Biochemist: The target is a putative gamma-glutamylcyclotransferase from Sordariomycetes: MAASSQPRPLFVYGTLRALPLLAWALTGDATKISTVEAFVHPAKVSGYARYTVNYRDYPAVIKKDDHEVDGFILLLETKSQRKKLDDFEGDLYTPTAILATLDDGTTMEADIYLWGGDFEALSTEPWELDTFIKERLEDWLDLFEGMELVGESDTE

The starting binder is a nanobody: QVQLQESGGGLVQPGGSLRLSCAASGSLSNFLVVGWYRQVPGKERELVATISRAGFTKFADSARGRFTISRGNAKNTVYLQMNNLKPEDTAVYYCWSVDGTSDLEETWGQGTQVTVSS

Computed backbone of the complex, before any changes:
Amino acid sequence: MAASSQPRPLFVYGTLRALPLLAWALTGDATKISTVEAFVHPAKVSGYARYTVNYRDYPAVIKKDDHEVDGFILLLETKSQRKKLDDFEGDLYTPTAILATLDDGTTMEADIYLWGGDFEALSTEPWELDTFIKERLEDWLDLFEGMELVGESDTE
Amino acid sequence: QVQLQESGGGLVQPGGSLRLSCAASGSLSNFLVVGWYRQVPGKERELVATISRAGFTKFADSARGRFTISRGNAKNTVYLQMNNLKPEDTAVYYCWSVDGTSDLEETWGQGTQVTVSS
């Protein structure tokens, strides 16, 4: 019996918490919210802090004692789905192993997108998901409107 | 600020092919979308093709099936392969990119002329 090809659980704390954007990033269709909600499990990670990246719509997380970050654990089904999210986040982030705590108090090993860029690019201001959704999400979705992924398989 | 420089334009006969290149002064991996627009004098710039970091693409109807877009291995180059060129493809072609600034700031190249004529 072949071992599961499922990727490691992934903790998301920033723009991918906006479900239409998550749906687009995984499927190319921002309206497939119900599809991606099946992957989503609220969680928290201790020992890290989320900050605004100066002049950007997205946040960054760095190691920070006595801090906690709220977000989602994504239980993805395929490595292709994981690769799409890694590509969406880009080279400024390094997937890094952490221990997340779910709402029921259980823990799970997962990866977090740790900031790999210049620390001077970070502000000490908190990044707020609701502000992103209200003020920026529509522009991001308009940018991606009509894009398709030809020939891609999600079975990997 | 990253700068974009196009190359590969020129004169070609109808039915011919050209490959445009766009080189960035830094990594394009920091941009959300990269692609190509074109402009005929007196008209607005129009989308030709775009590609996201994850490989999602979009093409104008006039380009679909004839053009392909790809990113280079060095992550600082994007290519537009144009096949079966027609006189109506004559335009200045601009490399274009968008990053994740608070207003989704656009960056434009200086353009390269493509002329399809016998």

How does it sit?

Structural biologist: All structures and outcomes here are computed predictions, with no binding measured. Numbering runs sequentially along each chain, without an antibody scheme.

In the binder's CDR1, L32 and V33 rest against target L143 and F144. In CDR2, F56 lies among target W24, T27, G28 and the M147 to L149 loop. In CDR3, L104 meets target D139 and W140. Each step mutates the best design so far, the template.

Biochemist: Would L104I disrupt binding to the target?

Structural biologist: Yes, predicted binding is badly disrupted. Isoleucine keeps target W140 but loses D139, and binder R53 leaves target G90. Branching next to the backbone may fit this helical surface poorly.

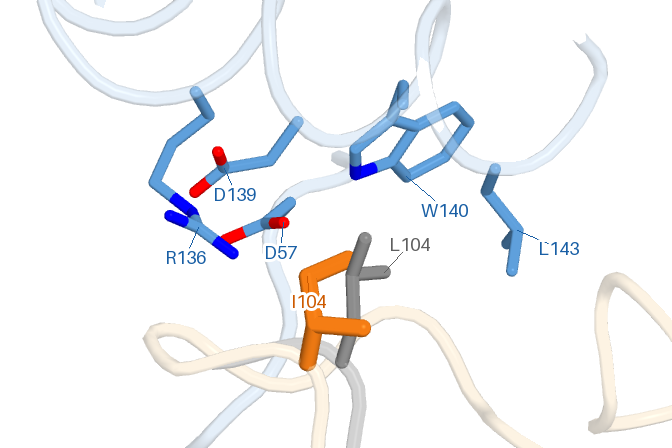
L104I near target D139, W140 and L143, with the old side chain gray, the new one orange and target residues blue. The close-ups each come from a single predicted structure, whose polar contacts are dashed; the text goes by what most predictions agree on, which may be fewer bonds.

Biochemist: Does F56I confer improved recognition?

Structural biologist: No, predicted recognition is far worse. The variant cannot be placed reliably, so its contacts are unknown. I infer that isoleucine cannot replace the broad ring between target W24 and the M147 loop.

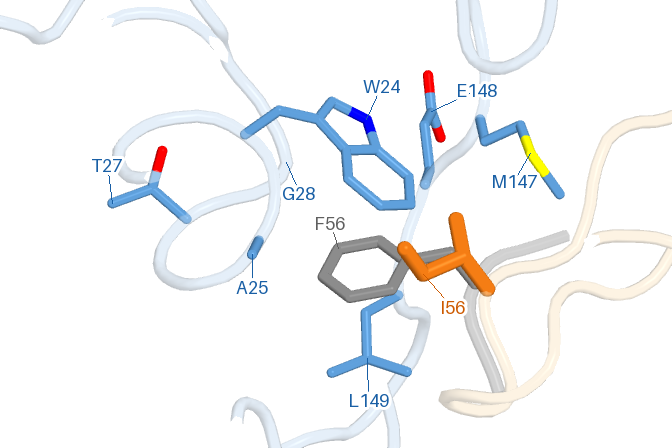
F56I laid onto the earlier pose, with target W24, T27, M147 and L149.

Biochemist: Is it correct to say that F56V outperforms the template?

Structural biologist: No, it is predicted to underperform badly, again without a dependable pose. Valine is smaller still, which suggests that being hydrophobic is not enough here.

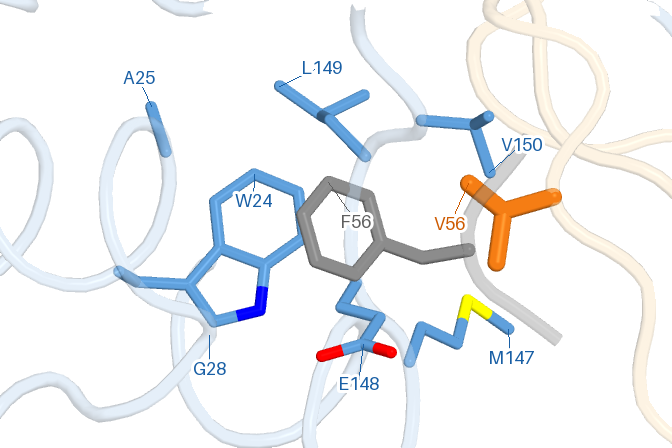
F56V with target W24, G28, M147 and L149.

Biochemist: What happens to binding if we go with R53D?

Structural biologist: It is expected to get much weaker. Arginine hydrogen-bonds to the backbone of target D87 and F88. The variant's placement is uncertain, but aspartate is shorter, cannot donate those bonds, and may be repelled by this acidic stretch.

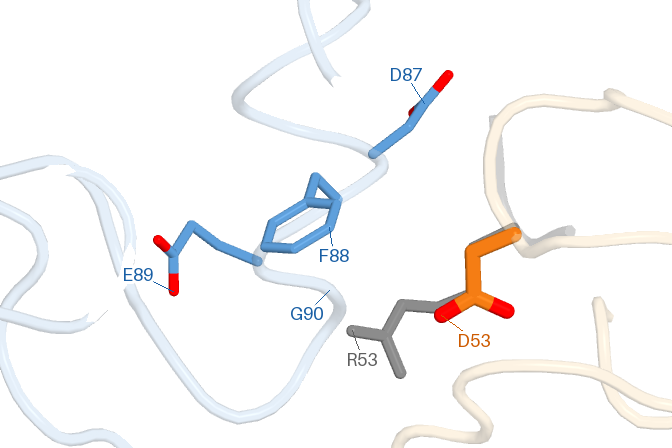
R53D with target D87, F88, E89 and G90.

Biochemist: How does S52P look for binding?

Structural biologist: Very poor; modelled binding deteriorates sharply, with no trustworthy pose. Serine sits against target M147. Proline restricts the backbone and removes its amide hydrogen, so it may distort CDR2.

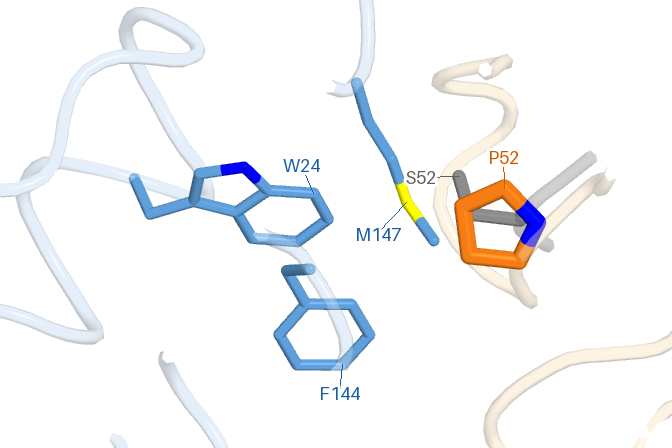
S52P with target W24, F144 and M147.

Biochemist: Will T57V let the binder engage more strongly?

Structural biologist: Yes, more strongly in the prediction, and V57 enters the template. Both residues make the same backbone-to-backbone hydrogen bond with target E148, so the contacts don't explain the gain.

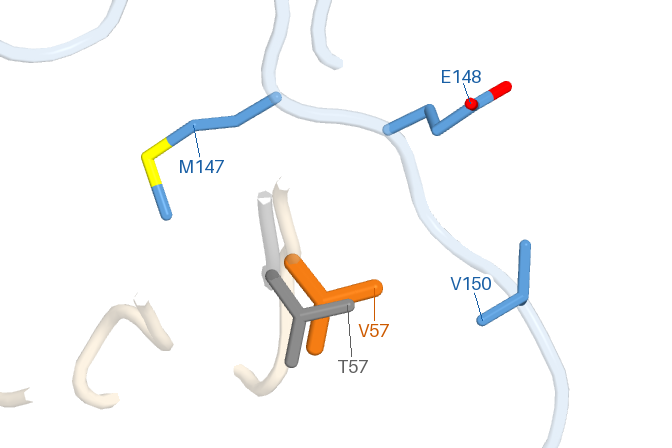
T57V with target M147, E148 and V150.

Biochemist: Would A54Y disrupt binding?

Structural biologist: Yes, computed binding is severely disrupted. Alanine only grazes target K84, D87 and L149. The variant finds no convincing placement; perhaps a rigid, bulky ring cannot fit that space.

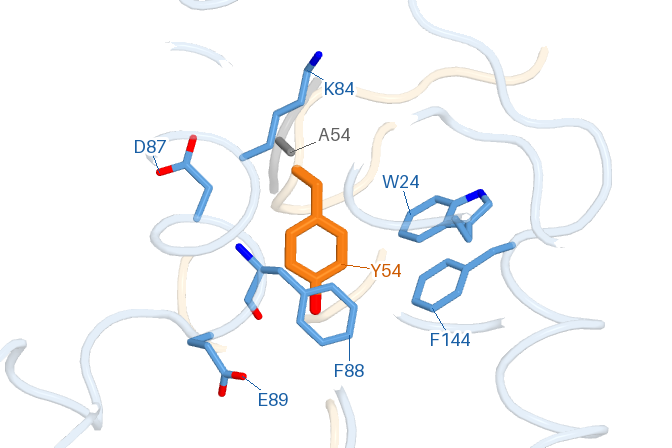
A54Y laid onto the earlier pose, with target W24, K84, D87 and F88.

Biochemist: Does L104F confer improved recognition?

Structural biologist: Yes, predicted recognition improves, and F104 joins the template. Phenylalanine keeps target D139 and W140 and adds L143, probably because its ring covers more of the hydrophobic helix face. Binder S102 also gains hydrogen bonds to target D57 and the Y55 backbone.

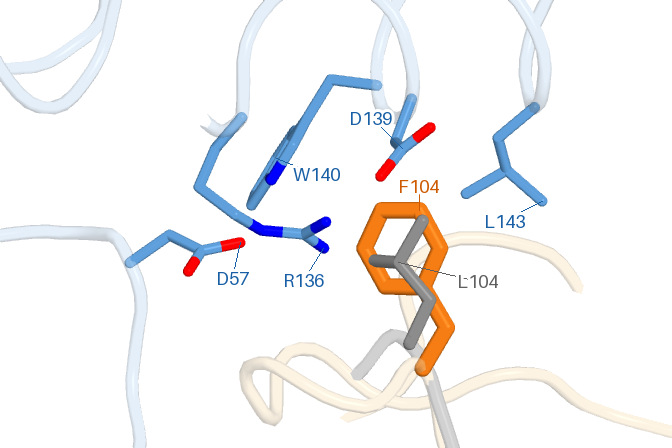
L104F with target D139, W140 and L143.

Biochemist: Is it fair to say that S29T with F56V outperforms the template?

Structural biologist: No, the pair is predicted to fall far short, and has no reliable pose. In the template, S29 hydrogen-bonds to target D91, while F56 bridges target W24 and M147. F56V was damaging alone and could account for this, leaving the effect of S29T unknown.

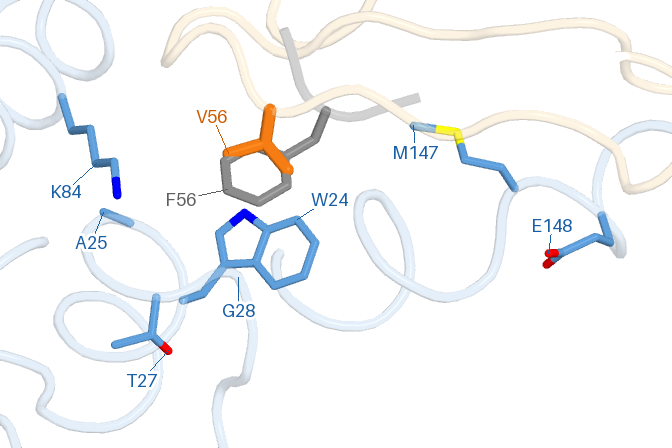
F56V with target W24, T27, K84 and M147.

Biochemist: What happens if we go with S102Q?

Structural biologist: Nothing really; predicted binding is roughly unchanged, so the template keeps serine. Glutamine lies along target Y55, R56 and D57 and hydrogen-bonds to the R56 backbone, but gives up serine's side-chain bonds to Y55 and D57. Its own backbone still bonds to target Y55 and R136. The gains and losses may cancel.

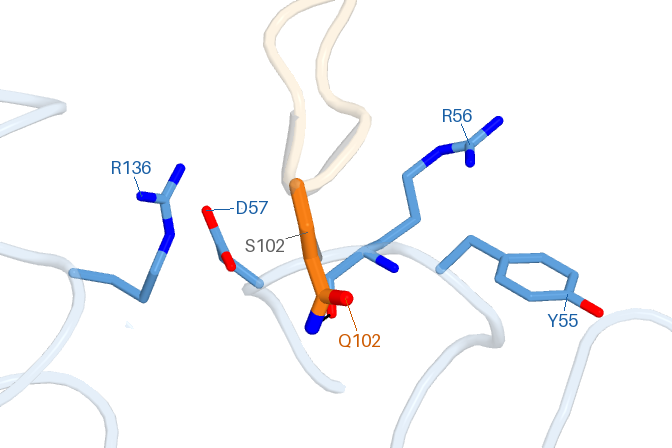
S102Q with target Y55, R56, D57 and R136.

Biochemist: How does G100K look?

Structural biologist: Poor; computed binding deteriorates. In this template, glycine just brushes target R56, D57 and Y58. Lysine settles against Y58, but binder R53 loses contact with target G90. The loop may need glycine's flexibility more than an added contact.

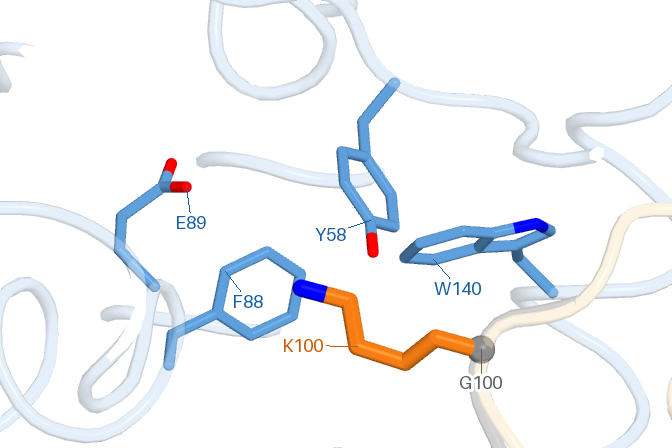
G100K with target Y58, F88, E89 and W140.

Biochemist: Will A54Q with D103P let the binder engage more strongly?

Structural biologist: Yes, more strongly as modelled, and both mutations enter the template. Where alanine hardly reached the target, glutamine contacts W24, K84 and F88 and hydrogen-bonds to the A25 backbone. It can plausibly bend into a space that tyrosine cannot. Binder D103 had no lasting contact, and proline only skims target R136.

Elsewhere, binder D99 gains a salt bridge with target R56, and binder S52 and F56 reach target W24 and A25, respectively. Binder R53 leaves target G90, and binder S102 loses its side-chain bond to target Y55 and its backbone bond to R136. This step cannot separate the two mutations' contributions.

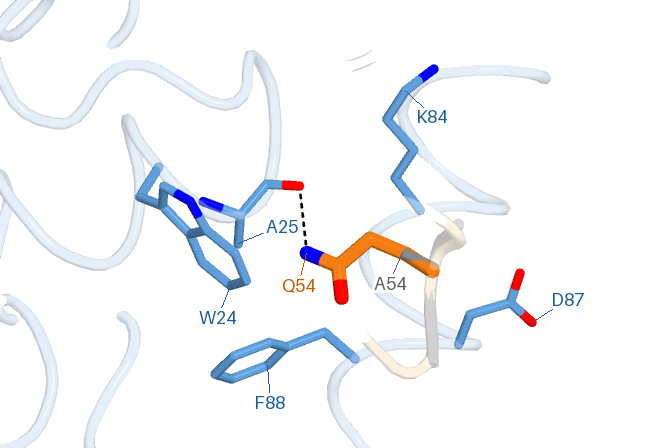
A54Q with target W24, A25, K84 and F88.

Biochemist: Would F56L with K58P disrupt binding?

Structural biologist: Yes, predicted binding suffers greatly. Leucine loses the ring's extensive packing and makes only a backbone hydrogen bond with target E148. Lysine bonded to the target E145 backbone and lay against G146 and M147, whereas proline touches E148 instead. Binder L32 also loses target F144, suggesting that the disturbance spreads beyond CDR2.

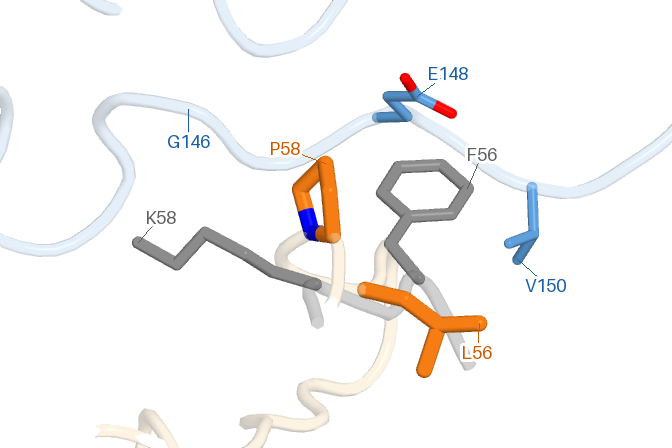
F56L and K58P with target G146, E148 and V150, the old binder laid onto the new pose.

Biochemist: Does S52T with R53H confer improved recognition?

Structural biologist: No, modelled recognition worsens. Threonine adds target F144 to W24 and M147, and binder R64 gains a salt bridge with target E148. However, histidine trades arginine's hydrogen bond to the target F88 backbone for contact with D87, and binder F56 loses target A25. The lost bond may matter, though either mutation could be responsible.

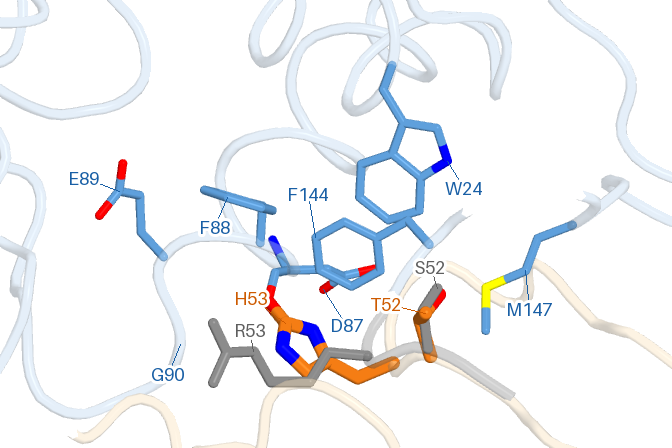
S52T and R53H with target W24, D87, F88, F144 and M147.

Biochemist: Is it correct to say that S52P with K58L outperforms the template?

Structural biologist: No, it is predicted to do far worse. Proline loses target W24 and M147, barely reaching L149. Leucine keeps target M147 but loses G146 and the bond to E145. Binder S29 and L32 also part from target D91 and F144, respectively. Since S52P was harmful alone, K58L cannot be judged.

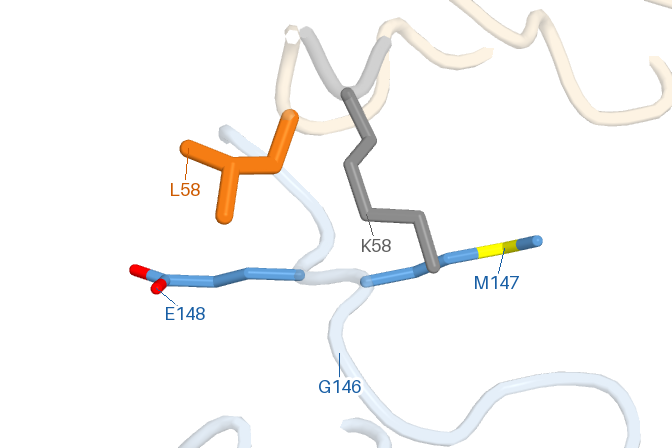
K58L with target G146, M147 and E148, the old binder laid onto the new pose.

Biochemist: What happens to binding with F104I?

Structural biologist: It is expected to get weaker, so the template keeps phenylalanine. Isoleucine holds target D139 and W140 but misses L143, and binder S102 loses contact with target R56. Isoleucine has now trailed both leucine and phenylalanine, which points to shape as well as size.

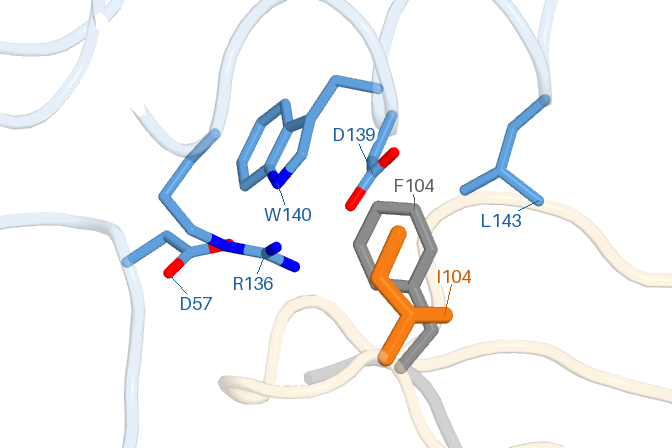
F104I with target D139, W140 and L143.

Biochemist: Which design is best overall?

Structural biologist: The one carrying A54Q, T57V, D103P and L104F, with a confidently modelled interface and far better predicted binding than the start: QVQLQESGGGLVQPGGSLRLSCAASGSLSNFLVVGWYRQVPGKERELVATISRQGFVKFADSARGRFTISRGNAKNTVYLQMNNLKPEDTAVYYCWSVDGTSPFEETWGQGTQVTVSS

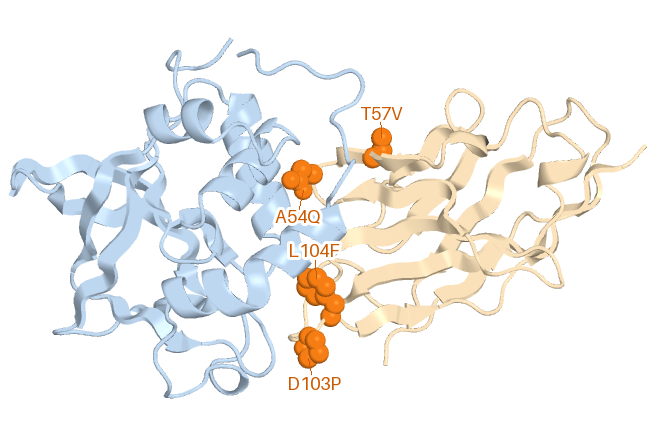
The final complex, with the target pale blue, the binder pale orange and side chains that differ from the start as orange spheres.

Biochemist: So what does this target want from a binder?

Structural biologist: The predictions favor phenylalanine at binder 56, between target W24 and the M147 loop, and at binder 104, against target W140 and L143. Binder L32, V33 and V98 add hydrophobic cover around that same L143.

Around these, they favor long side chains that donate hydrogen bonds to the target backbone: binder R53 to target F88, Q54 to A25 and K58 to E145, although the last two were never assessed alone. Valine suits binder 57, whose backbone pairs with target E148, and binder 102 accepts serine or glutamine.

On the binder, they argue against smaller aliphatic residues at 56, isoleucine at 104, proline at 52, aspartate at 53, tyrosine at 54 and lysine at 100.